Biochemist: The target is the transcriptional regulator MraZ from Bacillota.

Target sequence: MLITSFSHGIDAKGRIFIPAKWREELGETVFITQGILGHNNESCLFGMSQASWQAFAGRFSNLPITDTMAQSFRRMLFSTAAECELDKQGRILVPNSLREYAGLQKDAMLVGVDTHFEIWAPEIWSLHKQSMEAEYNKAIERLAQLGI

Starting minibinder sequence: SLFFFYLLLAKNFDAEESFLVRSLFSFARRELEKKKKEATSPEEKKKYQEKIEEADVLEALALKELEKKRKEKENQ

Backbone model:
């Protein structure tokens, strides 16, 4: 189970440390792809083990061919995916195209979310957290109005 | 249509995969926002805005169903 969050620097080549606490679960290879979350559609990267990637990919095997939104989402995730091996120091090289997509420069915030992790530019992560707090408060107010 | 997203979720996603639901609907909203920005008439912009609001409702419904499935597993 991937939990907690870590801040790591990004070196000149684009390498990022994988938190030591996650390495046994993730193994020697992680898959990194484009991610998008939140009501402001903030860009991040999704990362997962090879086993989790295979299970994740299987979720799309039954997508109806006529659902263009679902096919476009699948295309985004799979066509941008990178297979990244951990080096002996526990780092992965994140391709430049994925770093540009997520706005990664000097630092990264790595966030564990059970079966996957996320990589965020720190400033985008701060905005995403503020948005989640606002949406949570709005949802709580909505539920109170409905008598739940 | 967004109803196909709901059918996809009911068939394919486990209770522990709420991030996929969130990401799928975030992607859908981003694509609809692009179409709304590109639209040339107020009627078309309103159409896309209504679809964005529908996506919000369907996402909330899907997440509620996944949480219900998770709680049912815990009680077994």
């Amino acid at each position: 189970m991937l939990i907690t969050s870590f801040s790591h620097g990004i070196d000149a080549k684009g390498r990022i440390f994988i938190p030591a606490k996650w390495r046994e679960e993730l193994g020697e290879t992680v898959f990194i792809t484009q991610g998008i979350l939140g009501h402001n559609n903030e860009s991040c990267l999704f990362g997962m083990s090879q086993a989790s990637w295979q299970a994740f990919a299987g979720r799309f095997s039954n997508l109806p061919i006529t659902d263009t939104m679902a096919q476009s989402f699948r295309r985004m995730l799979f066509s941008t995916a990178a297979e990244c091996e951990l080096d002996k120091q526990g780092r992965i090289l994140v391709p430049n195209s994925l770093r540009e997509y997520a706005g990664l420069q000097k630092d990264a915030m790595l966030v564990g979310v059970d079966t996957h992790f996320e990589i965020w530019a720190p400033e985008i992560w701060s905005l995403h957290k503020q948005s989640m707090e606002a949406e949570y408060n709005k949802a709580i107010e909505r539920l109170a109005q409905l008598g739940i | 249509s967004l109803f196909f997203f709901y059918l996809l979720l009911a068939k394919n996603f486990d209770a522990e995969e709420s991030f996929l639901v969130r990401s799928l609907f975030s992607f859908a909203r981003r694509e609809l926002e692009k179409k709304k920005k590109e639209a040339t008439s107020p009627e078309e912009k309103k159409k896309y805005q209504e679809k964005i609001e529908e996506a919000d409702v369907l996402e909330a419904l899907a997440l509620k169903e996944l949480e219900k499935k998770r709680k049912e597993k815990e009680n077994q």

Structural biologist: All the structures and binding outcomes we discuss are computed predictions, not measurements.

Biochemist: With Lys11→Arg and Glu17→Gly, does the binder hold the target any differently?

Structural biologist: Yes, its predicted hold weakens. Binder Lys11 has no stable contact, but Glu17 forms a salt bridge with target Arg59. Glycine cannot make that bridge and may loosen the loop, though the variant cannot be placed reliably, so the cause is uncertain.

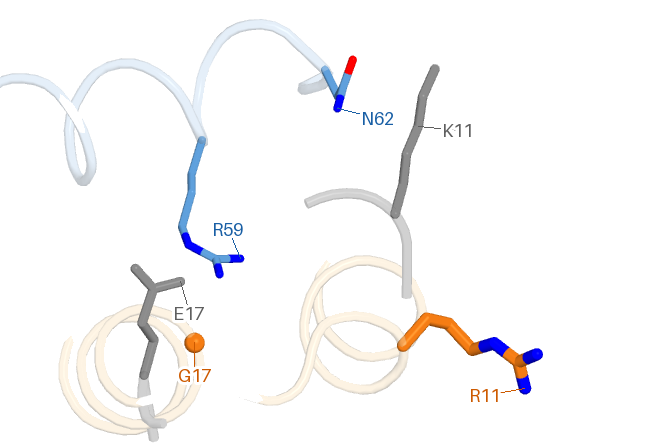
Glu17→Gly and Lys11→Arg, with old side chains gray, new ones orange, and target Arg59 and Asn62 blue. Throughout, dashed lines are the polar contacts of just the one model drawn; a bond that most other predictions lack is treated as absent in the text.

Biochemist: What is the net effect of Asp14→Leu?

Structural biologist: Essentially none on predicted binding. The binder's loop gives up a salt bridge to target Arg59, and leucine finds no lasting partner. New contacts elsewhere, including binder Phe13 against target Phe60, may compensate. The starting design stays.

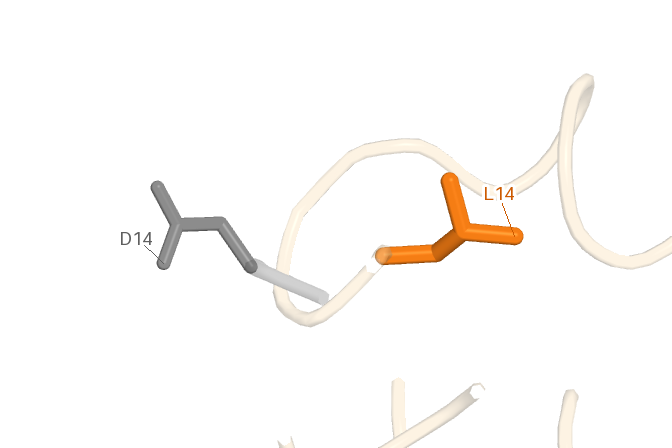
Asp14→Leu, with the old binder overlaid on the new pose and no target residue near enough to draw.

Biochemist: Would Phe27→Asn be preferred over the starting design?

Structural biologist: No, it is predicted to bind far worse. Phe27, in the binder's second helix, nestles among target Met69, Ser72, Phe73 and Met76. The variant has no dependable pose, but a small polar amide probably suits this largely greasy patch poorly.

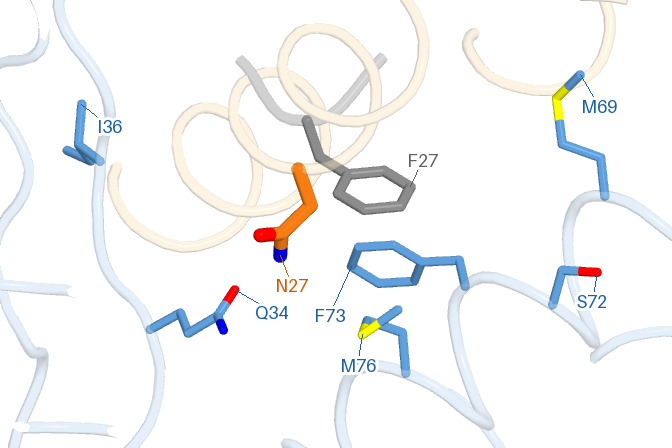
Phe27→Asn beside target Met69, Ser72, Phe73 and Met76.

Biochemist: Does Asn12→Thr alter the binder's grip?

Structural biologist: Not appreciably in the predictions, so it is dropped. In the first helix, asparagine only grazes target Arg59 and Asn62, and threonine grazes just Arg59, leaving little at stake.

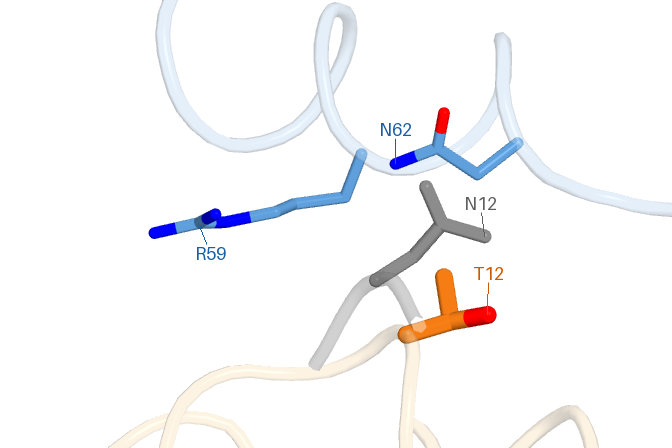
Asn12→Thr near target Arg59 and Asn62.

Biochemist: What does Lys69→Arg do to binding overall?

Structural biologist: No net effect is predicted. This position in the binder's third helix keeps its positive charge, and neither side chain engages the target consistently. Lysine stays.

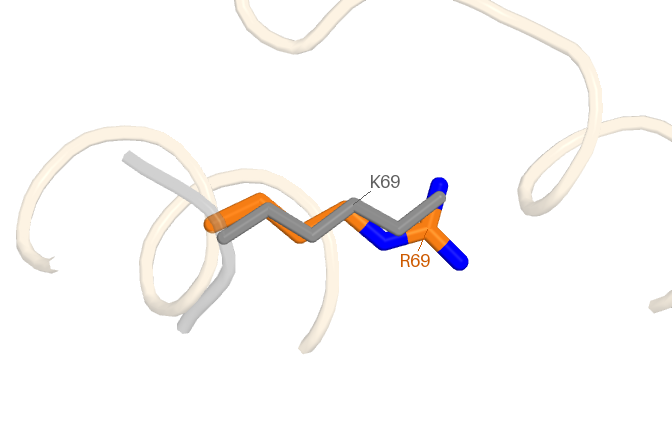
Lys69→Arg, with no target residue close enough to show.

Biochemist: Would Ser23→Trp with Arg29→Met be a better choice?

Structural biologist: No, predicted binding is about equal, so neither is kept. Binder Ser23 hydrogen-bonds to the backbone of target Ile36; tryptophan trades that for broader packing, reaching Phe56, Met76 and Leu77. Nearby in the second helix, methionine loses arginine's hold on target Gly38 and His39. Gains and losses may cancel.

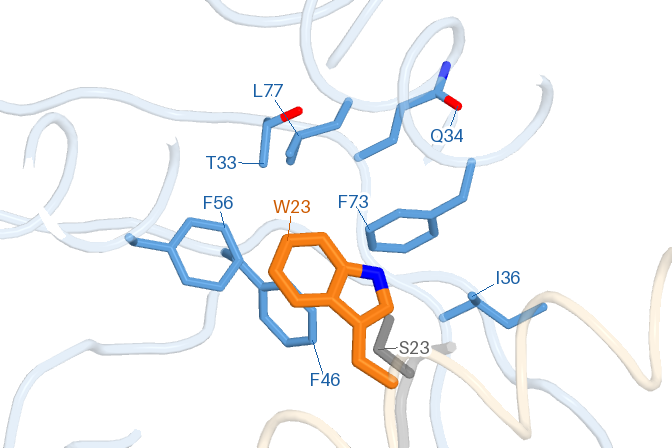
Ser23→Trp among target Ile36, Phe46, Phe56, Phe73 and Leu77.

Biochemist: If we swap in Phe5→Tyr and Arg22→Glu, is the hold any different?

Structural biologist: Yes, it is predicted to hold better, making this the best design so far. The contacts don't readily explain why. Binder Phe5 rests on target Asp67, Met69 and Ala70, whereas tyrosine merely brushes Thr66 and Asp67. Position 22 skims target Leu37 either way, although binder Leu9 gains contact with target Leu63.

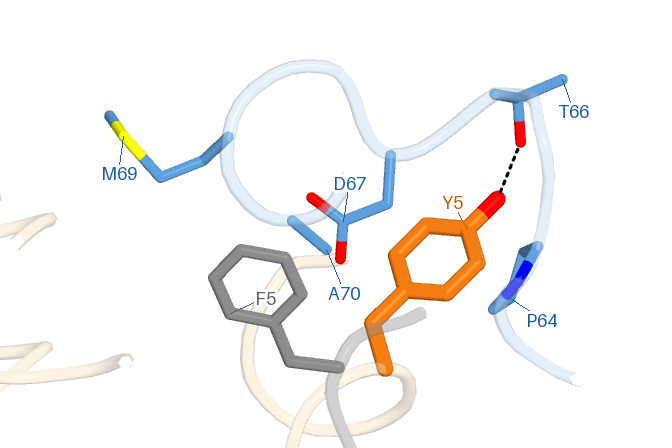
Phe5→Tyr near target Thr66, Asp67, Met69 and Ala70.

Biochemist: What is the net result of adding Tyr5→Ser and Glu17→Phe?

Structural biologist: A predicted gain, and both carry forward. Serine in the first helix hydrogen-bonds to target Asp67. In the loop, phenylalanine gives up the salt bridge but lies against target Ala55, Phe56 and Arg59, a surface that plausibly suits a ring. Either change, or both, could be responsible.

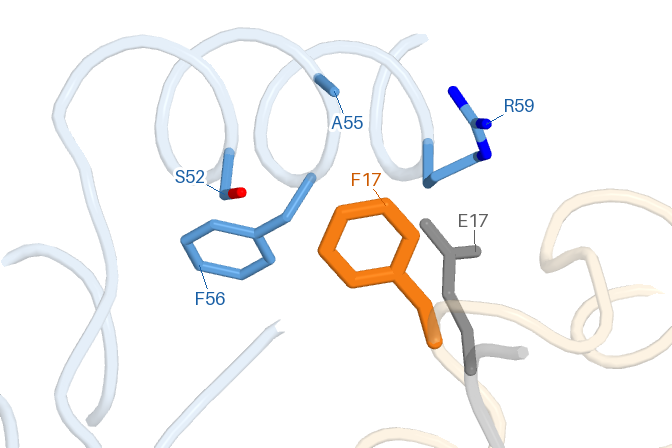
Glu17→Phe beside target Ser52, Ala55, Phe56 and Arg59.

Biochemist: Would Ser26→Ile be preferred over the best design so far?

Structural biologist: No, the serine version is expected to bind better. From the second helix, both residues touch target Ile36 and Leu37, but only serine hydrogen-bonds to the Gly38 backbone. Binder Arg29 also loses its bond there. Added contact with target Asn41 apparently cannot compensate.

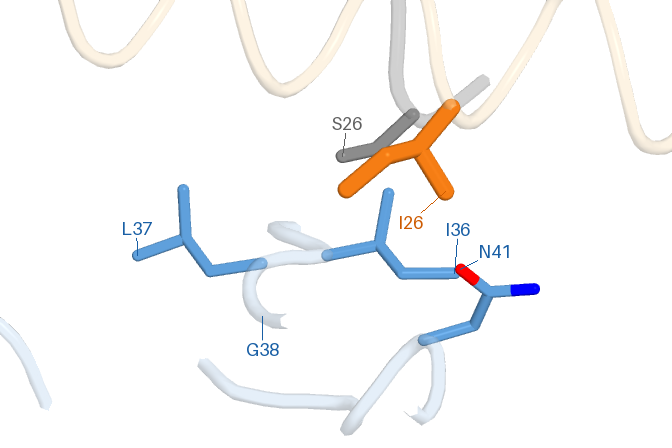
Ser26→Ile beside target Ile36, Leu37, Gly38 and Asn41.

Biochemist: Do Arg29→Ala and Leu32→Arg affect the hold?

Structural biologist: Yes, the modelled hold weakens. Alanine loses the hydrogen bond to target Gly38 and the packing against His39, while binder Arg32 lacks leucine's light contact with target Met69. Binder Ser5 also loses a bond to target Asp67. New hydrogen bonds from binder Arg30 seem insufficient to offset all this.

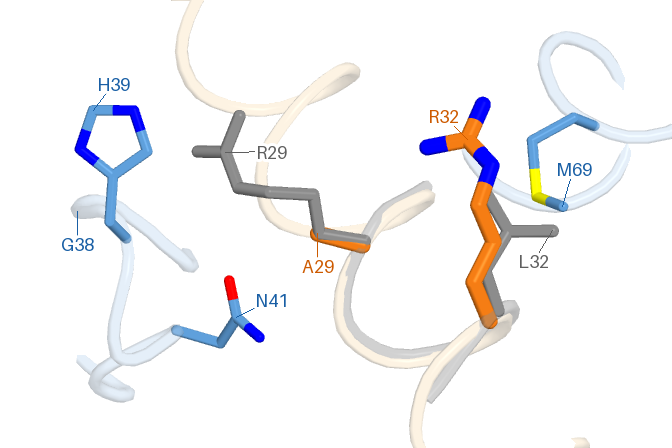
Arg29→Ala and Leu32→Arg with target Gly38, His39, Asn41 and Met69.

Biochemist: Where do Asp14→Trp and Phe19→Asn leave binding, on balance?

Structural biologist: At a large predicted loss, with no trustworthy pose. Binder Asp14 pairs with target Arg59, and binder Phe19 sits against target Phe46 and His116. Since leucine is tolerated at position 14, I suspect the missing Phe19 ring, but bulky tryptophan could also interfere.

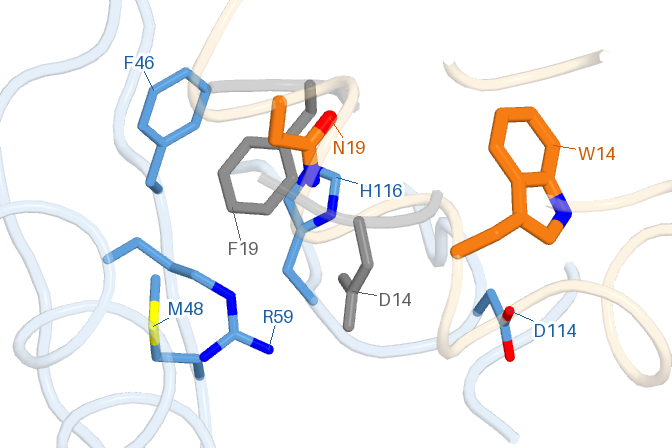
Phe19→Asn and Asp14→Trp overlaid on the earlier pose, with target Phe46, Met48, Arg59 and His116.

Biochemist: Is a variant with Leu24→Phe and Glu59→Leu preferable?

Structural biologist: No, neither design has a predicted edge, so both changes are set aside. In the second helix, phenylalanine keeps leucine's contact with target Phe73 and adds Met69 and Ala70. In the third, binder Leu59 loses glutamate's faint contact with target His39. More contact need not mean better binding.

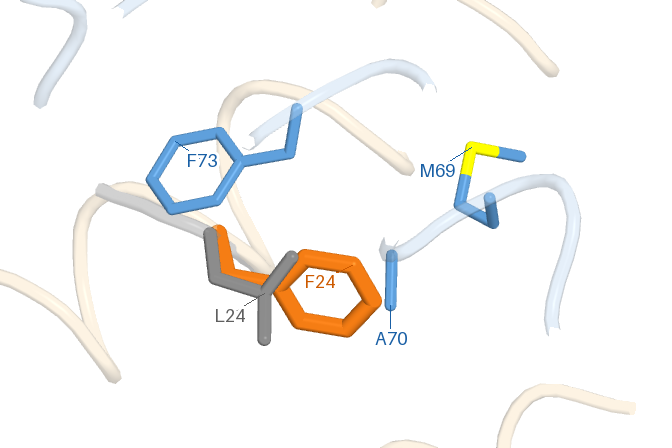
Leu24→Phe beside target Met69, Ala70 and Phe73.

Biochemist: Does pairing Leu20→Ile with Leu24→Phe shift the grip?

Structural biologist: Yes, the predicted grip tightens, and both are kept. Binder Leu20 touches target Phe56, while isoleucine also reaches Phe60 and Phe73. Binder Phe24 again spans target Met69, Ala70 and Phe73. A helical turn apart, the pair may fit this hydrophobic surface better, though neither change is tested alone.

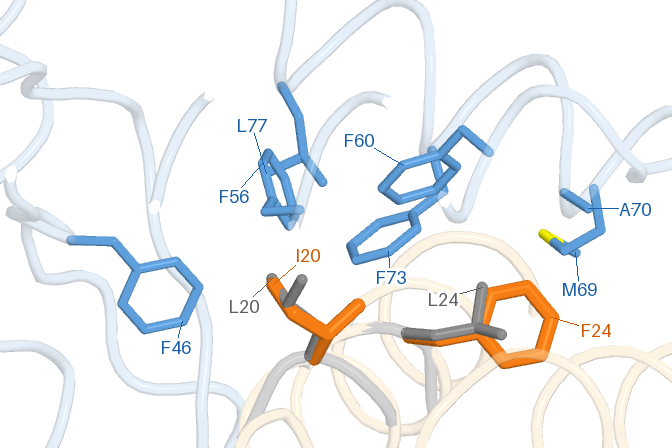
Leu20→Ile and Leu24→Phe among target Phe56, Phe60, Met69, Ala70 and Phe73.

Biochemist: What net effect does Leu8→Phe have?

Structural biologist: A large gain in predicted binding, so it carries forward. Leucine in the first helix contacts target Pro64, whereas the ring reaches Phe60, Asn62, Leu63 and Pro64. It probably fills space where the target's helix gives way to a loop. The gain comes despite binder Arg29 losing its bond to target Gly38.

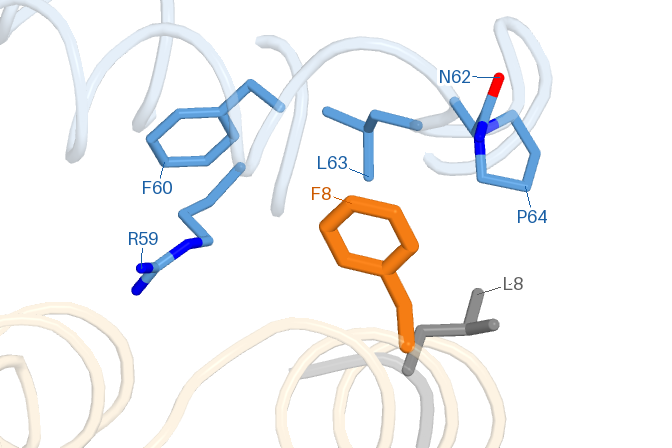
Leu8→Phe beside target Phe60, Asn62, Leu63 and Pro64.

Biochemist: Would Ser26→Leu be favored for engaging the target?

Structural biologist: No, its computed binding is weaker. Like isoleucine, leucine adds contact with target Asn41 but forfeits the Gly38 hydrogen bond. Binder Glu22 picks up a bond to that backbone without rescuing the variant, suggesting that serine's small size or its own hydroxyl matters.

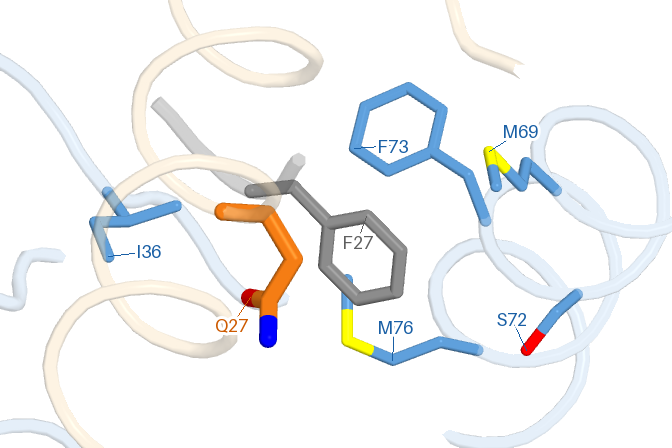
Ser26→Leu near target Ile36, Leu37, Gly38 and Asn41.

Biochemist: With Leu2→His and Phe27→Gln, does the binder hold on differently?

Structural biologist: Yes, it is predicted to lose some hold. Position 2 touches target Met69 either way, but glutamine retains only Met76 from the ring's partners. Binder Ala28 and Glu31 also lose target Met69. Thinner hydrophobic packing is the likely cause, though histidine may contribute.

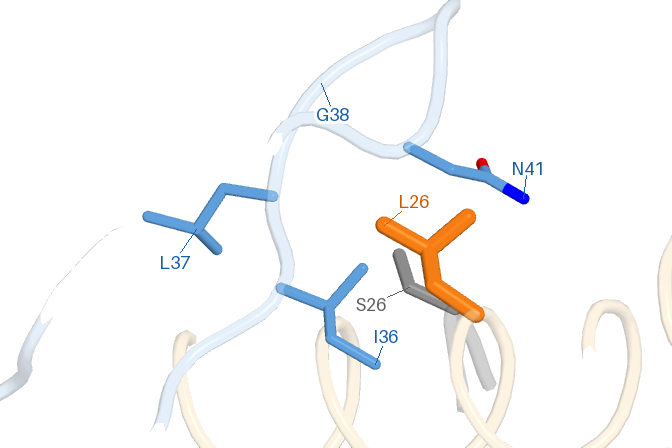
Phe27→Gln with target Met69, Ser72, Phe73 and Met76.

Biochemist: What is the overall effect of Ser5→Asn and Phe27→Asp?

Structural biologist: A large loss in predicted binding, and the variant cannot be positioned with confidence. Binder Ser5 hydrogen-bonds to target Asp67, which asparagine might disturb. Aspartate would put a charge where the ring meets target Phe73 and Met76, and burying an unpaired charge is usually costly.

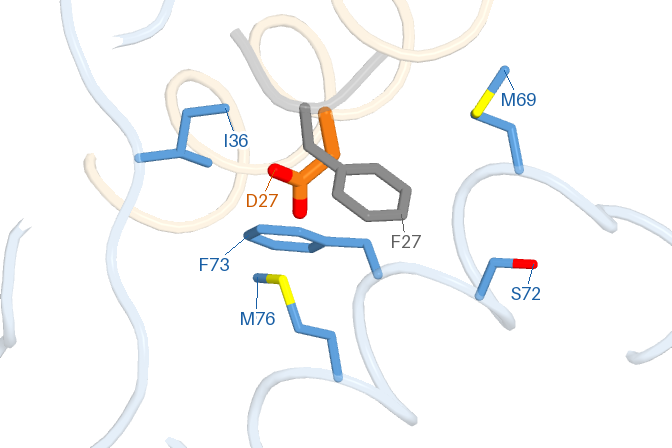
Phe27→Asp near target Met69, Ser72, Phe73 and Met76.

Biochemist: Would Phe27→Val with Arg30→Thr be preferred?

Structural biologist: No, the best design so far is expected to bind better. Valine reaches only target Phe73, while threonine replaces arginine's packing against target Ile36 and Asn41 with a hydrogen bond to Asn41. Position 27 may need size as well as hydrophobicity, although the two changes cannot be separated.

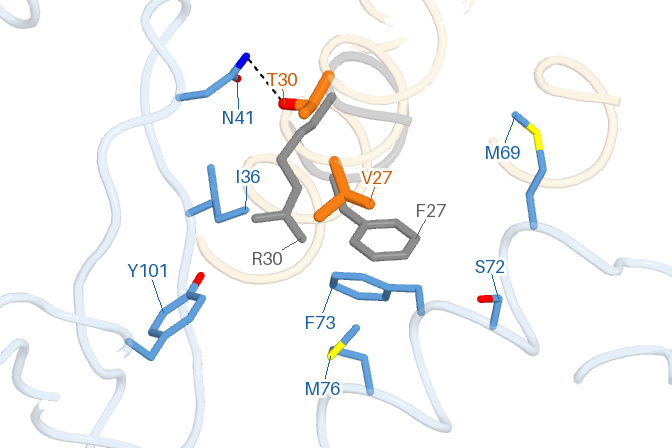
Phe27→Val and Arg30→Thr with target Ile36, Asn41, Met69, Phe73 and Met76.

Biochemist: Do Phe8→Ile and Phe19→Tyr make a difference to the hold?

Structural biologist: Yes, the predicted hold loosens. Isoleucine keeps only target Leu63 from the ring's contacts, and tyrosine retains target Phe46 and His116 but loses Met48. That fits the advantage of phenylalanine over leucine at position 8, though tyrosine may share the blame.

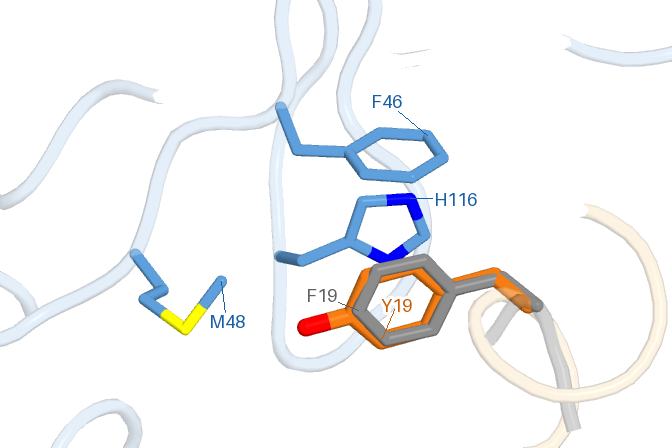
Phe19→Tyr beside target Phe46, Met48 and His116.

Biochemist: Which design comes out best overall?

Structural biologist: The one carrying Phe5→Ser, Leu8→Phe, Glu17→Phe, Leu20→Ile, Arg22→Glu and Leu24→Phe. It is predicted to bind far better than the start, with a confidently modelled interface.

Final sequence: SLFFSYLFLAKNFDAEFSFIVESFFSFARRELEKKKKEATSPEEKKKYQEKIEEADVLEALALKELEKKRKEKENQ

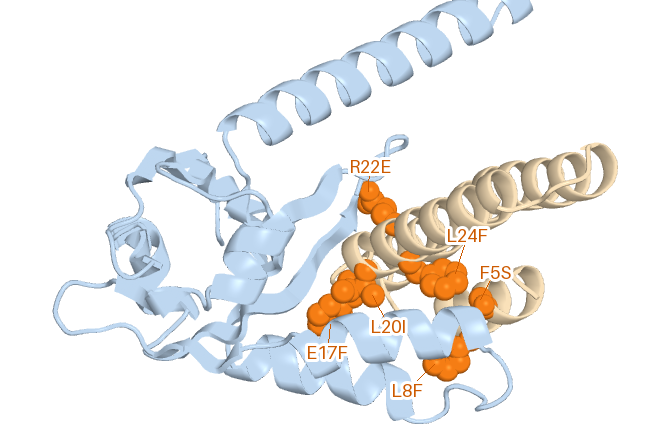
The final complex, with the target pale blue, the binder pale orange, and side chains that differ from the start as orange spheres.

Biochemist: So what does this target want from a binder?

Structural biologist: The predictions favor a broad hydrophobic face rich in aromatic rings. The clearest cases are binder Phe8, against target Phe60 and the adjoining loop, and binder Phe27, against target Met69, Phe73 and Met76. Binder Phe17, Phe19, Ile20 and Phe24 extend that face across target Phe46, Phe56 and Phe73, though their support comes from paired changes.

They also favor small hydrogen-bonding residues beside the target's loops: binder Ser26 at target Gly38 and, less certainly, binder Ser5 at target Asp67. Binder positions 12, 14 and 69 tolerate the substitutions tried. The predictions argue against smaller or polar replacements for binder Phe27, bulky aliphatic residues at position 26, and giving up the ring at position 8 or, probably, 19.